# Side chains at a nanobody interface with a Streptomyces protein

The starting design is a 121-residue nanobody modelled against a pyridoxamine 5'-phosphate oxidase family protein from Streptomyces. Every structure and binding outcome here is computed rather than measured.

Target: MTQALPNLLPVSADMARSLLASDRAGRLTRCDPALAAIPVQHHLLDDGQLILRAQRPAPASRFAFPRQLTYQVDQINMRDHTGWTVIVTGLADQITGTRLRHYRARLGATATVHAEHFLLIHPRRITGYRLTRDT

Starting design: EVQLVESGGGLVKPGGSLRLSCAASGFTIEDYSMAWFRQAPGKEREFVSAIYHVGIAFYVDSVKGRFTISRDNAKNSLYLQMNSLRAEDTAVYYCAASNKFRFRESDMNYWGQGTLVTVSS

Numbering runs sequentially along each chain, not by an antibody scheme. The binder's CDR2 residues Y52, V54, I56 and F58 cover a largely nonpolar target surface that includes P6, L8, I76, I87 and L131. In CDR3, R102 and F103 rest against target N7 and L5. Salt bridges join binder E30 to target R30 and binder R104 to target D134.

## Y52F/A57I

How do these CDR2 mutations compare with the starting design?

Result: Predicted affinity rises sharply. Binder Y52 hydrogen-bonds to the backbone of target P6. F52 gives up that bond but extends its packing from target P6 and L8 to N7 and L131, which may suit this greasy patch. Binder position 57 makes no lasting contact either way, while binder D31 gains a salt bridge to target R30. The mutations' effects cannot be separated, and both carry forward as the running best.

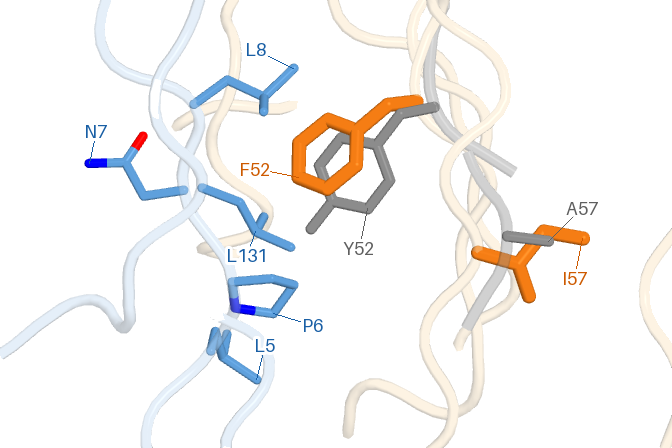
Y52F/A57I near target P6, N7, L8 and L131, with old side chains gray, new ones orange and target residues blue. In every panel, a dashed line is a polar contact in that particular model; only those that persist from model to model count as bonds in the text.

## F52L

Can leucine stand in for this CDR2 ring?

Result: Computed binding goes down steeply. Where binder F52 reaches target P6, N7, L8 and L131, leucine retains only L8. Hydrophobicity alone seems insufficient without the ring's breadth.

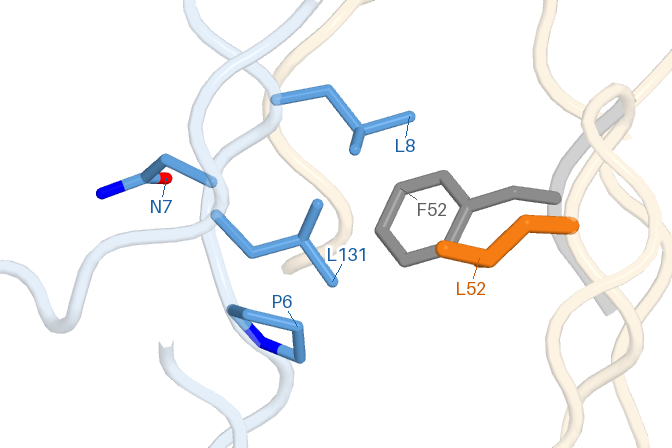
F52L beside target P6, N7, L8 and L131.

## R102N/R104T

What happens when two CDR3 arginines become short and neutral?

Result: The variant is expected to be a weaker binder. Binder R102's packing against target N7 and binder R104's salt bridge to target D134 give way to glancing contacts. Either loss could be responsible.

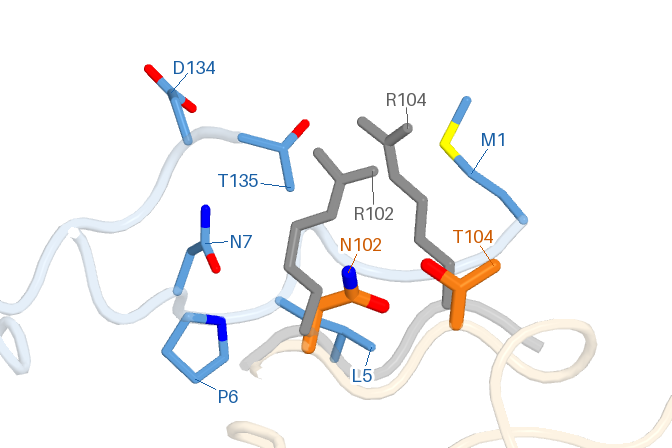
R102N/R104T near target L5, P6, N7 and D134.

## E105K

What does reversing this CDR3 charge do?

Result: Predicted binding is essentially unchanged, and the mutation is not kept. Neither side chain has a stable contact with the target, which probably explains the tolerance.

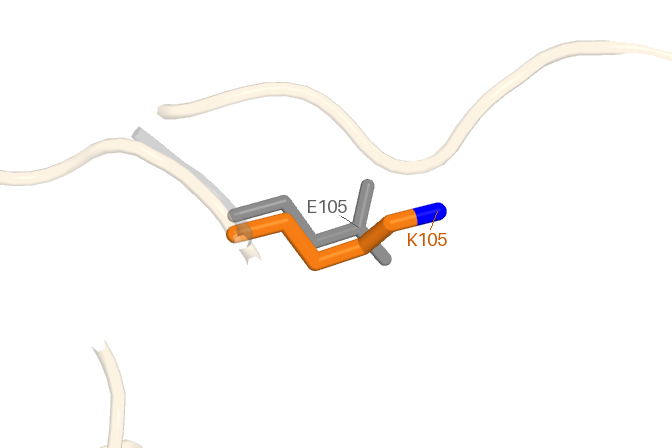
E105K, with no target residue near enough to draw.

## D31W/F103M

How do tryptophan in CDR1 and methionine in CDR3 fare together?

Result: Predicted affinity falls. Binder W31 lies against target R30 but cannot form aspartate's salt bridge. Binder M103 still touches target P6, although binder F52 loses target N7 and L131. Lost charge pairing and looser packing are both plausible causes.

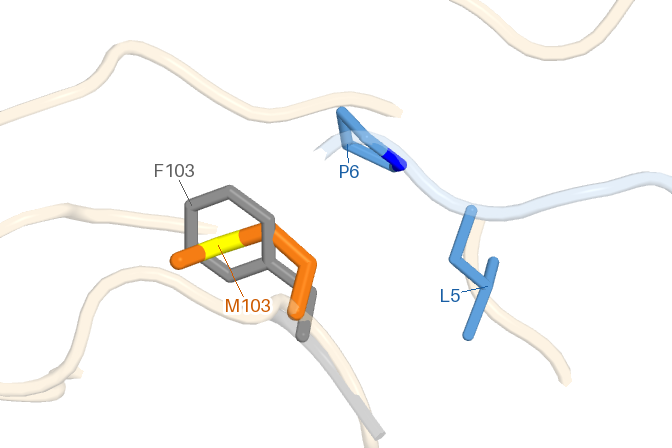
F103M beside target L5 and P6.

## F52N

What follows when a small amide replaces the CDR2 ring?

Result: Predicted binding is greatly reduced. No reliable bound arrangement emerges, so new contacts cannot be read. Asparagine is presumably too small and polar for the surface around target P6 and L8.

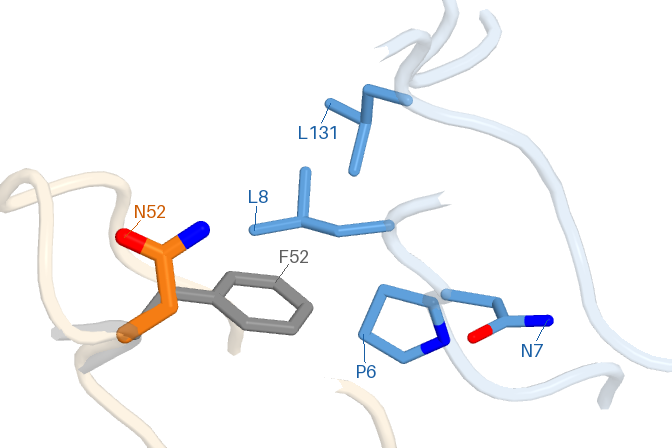
F52N overlaid on the running best's pose, with target P6, N7, L8 and L131.

## R104M

Can a long, uncharged side chain substitute for this CDR3 arginine?

Result: Computed binding goes down. The salt bridge to target D134 disappears, and methionine only grazes target L5. This single mutation suggests that the charge matters, and that length cannot replace it.

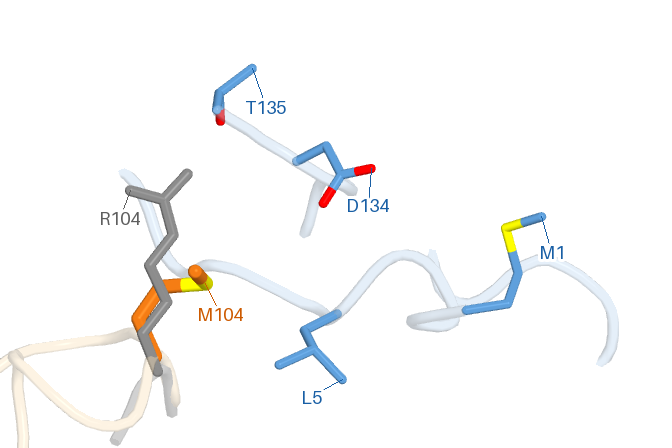
R104M near target L5 and D134.

## F52H/R104S

What comes of pairing histidine in CDR2 with serine in CDR3?

Result: A much weaker binder is expected. Its placement is too uncertain to assign contacts. Histidine is smaller and more polar than phenylalanine, and serine cannot form a salt bridge with target D134, so both may contribute.

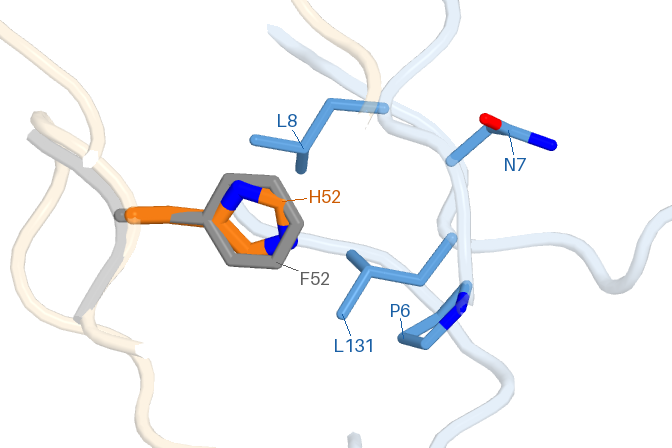
F52H with target P6, N7, L8 and L131.

## F58L

How does leucine fare in place of another CDR2 phenylalanine?

Result: Predicted affinity falls sharply. Binder L58 keeps the ring's contacts with target P6 and H81 but loses R133. Binder F52 and F103 also lose target P6, suggesting that F58 supports a cluster of rings around this proline. Proline often packs well against aromatic faces.

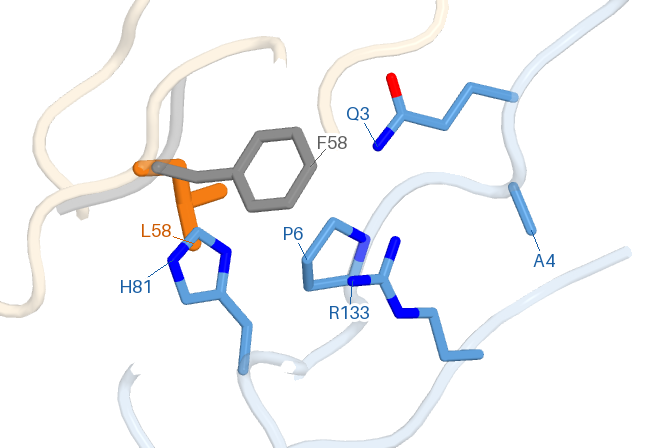
F58L near target P6, H81 and R133.

## F52V/R102T

What do short, branched side chains do at these CDR2 and CDR3 positions?

Result: Computed binding drops a long way. The prediction settles on no dependable complex. Valine probably cannot span target P6, L8 and L131 as the ring does, though removing binder R102 from target N7 may add to the cost.

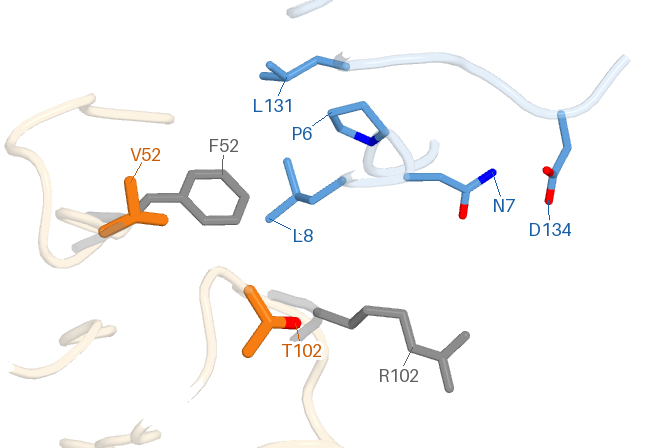
F52V/R102T with target P6, N7, L8, L131 and D134.

## D31E/F101V

How does a longer CDR1 acid combine with a smaller nonpolar CDR3 residue?

Result: Predicted binding is reduced. Binder E31 preserves the salt bridge to target R30. Binder V101 still touches target L8 but lacks F101's backbone hydrogen bond to it and its packing against target Y129. The contacts point toward position 101, although neither mutation is isolated.

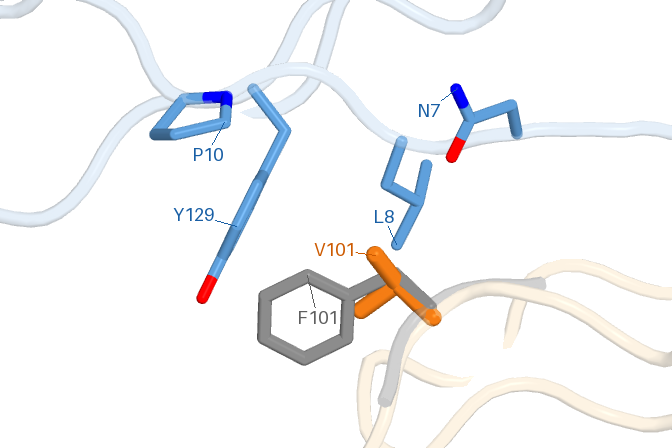
F101V near target L8 and Y129.

## F101N

What if this CDR3 ring becomes asparagine?

Result: Predicted binding is improved, and F101N joins Y52F/A57I in the running best. Binder N101 gives up target Y129 but keeps the packing and backbone-to-backbone hydrogen bond with target L8. Its amide also bonds to that residue's backbone, which apparently outweighs the lost ring contact.

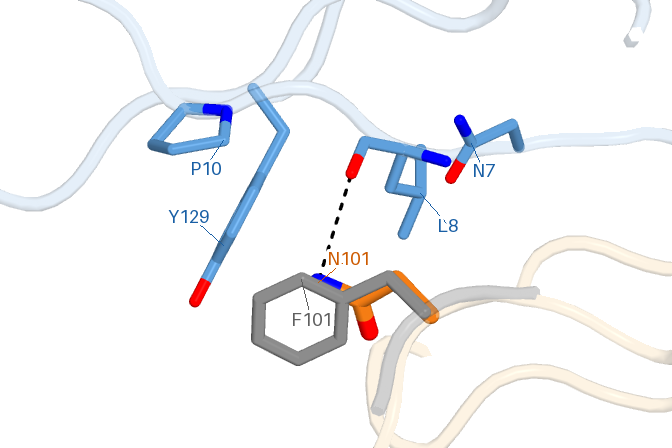
F101N with target N7, L8, P10 and Y129.

## F103Y

What does adding a hydroxyl to this CDR3 ring do?

Result: The variant is expected to be a far weaker binder. Tyrosine keeps target P6 and adds L5, but binder F52 loses target N7 and L131. The hydroxyl may disturb neighbouring packing, though the contacts do not fully explain so large a drop.

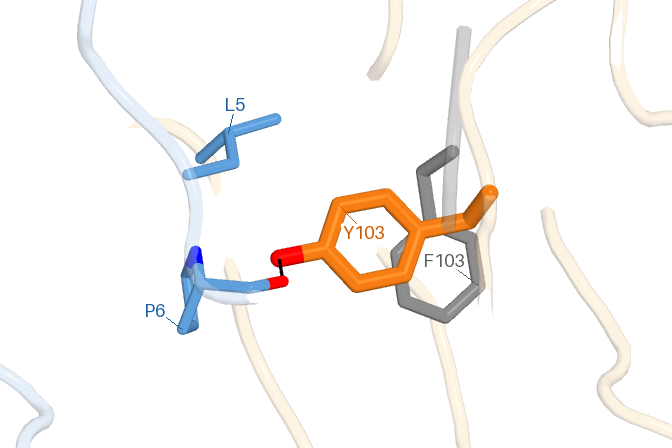
F103Y beside target L5 and P6.

## F58Y/N101Y

How do tyrosines fare at these CDR2 and CDR3 positions?

Result: Predicted affinity falls. Binder Y58 retains the ring's packing and adds hydrogen bonds to target Q3 and R133. Binder Y101 reaches target Y129 but lacks asparagine's side-chain bond to the backbone of target L8, a plausible source of the loss.

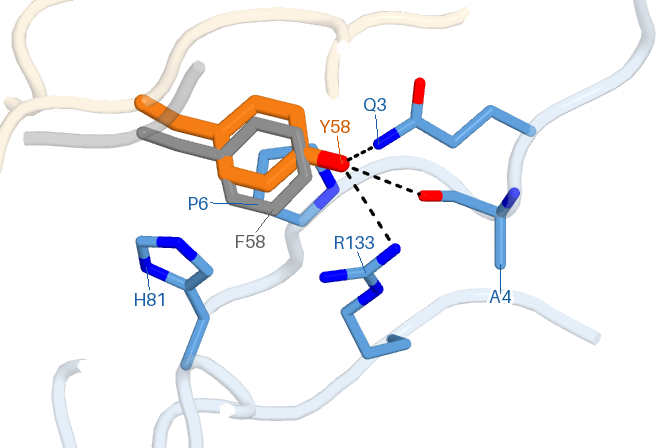
F58Y, from the paired variant, near target Q3, P6, H81 and R133.

## F58Y

What does the CDR2 tyrosine do alone?

Result: Computed binding stays about level, and the running best stands. Binder Y58 keeps target P6 and H81, trading packing against R133 for hydrogen bonds to target Q3 and the A4 backbone. This even exchange implicates N101Y in the preceding loss.

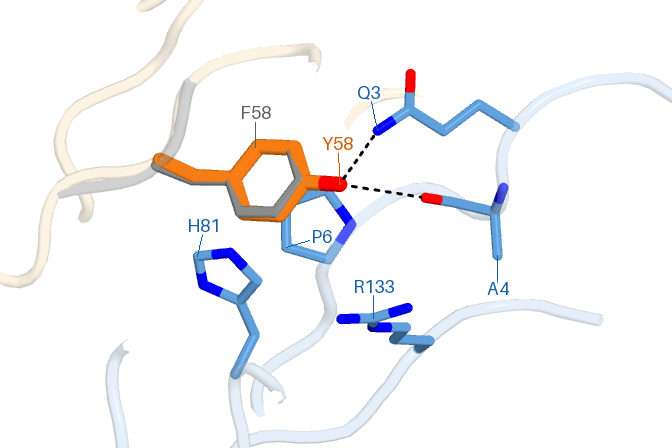
F58Y near target Q3, A4, P6, H81 and R133.

## The final design: Y52F/A57I/F101N

The best design overall is expected to be a much stronger binder than the start, with moderate confidence in its modelled interface.

Final design: EVQLVESGGGLVKPGGSLRLSCAASGFTIEDYSMAWFRQAPGKEREFVSAIFHVGIIFYVDSVKGRFTISRDNAKNSLYLQMNSLRAEDTAVYYCAASNKNRFRESDMNYWGQGTLVTVSS

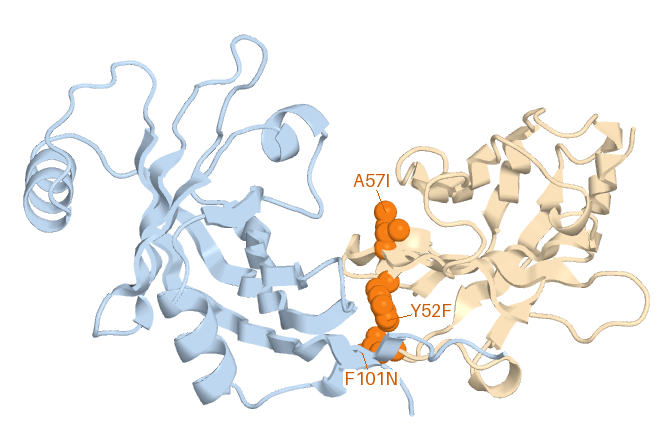
The final complex, with the target pale blue, the binder pale orange and side chains that differ from the start as orange spheres.

## What this target wants from a binder

The predictions favor aromatic rings around target P6: phenylalanine at binder positions 52 and 103, and phenylalanine or tyrosine at 58. At binder position 101 they favor asparagine, whose amide bonds to the backbone of target L8. They also favor complementary charges, with binder R104 facing target D134 and, less certainly, an acid at binder position 31 facing target R30.

On the binder, they argue against smaller or more polar residues at 52, leucine at 58, tyrosine at 103, bulky rings at 101 and a neutral residue at 104.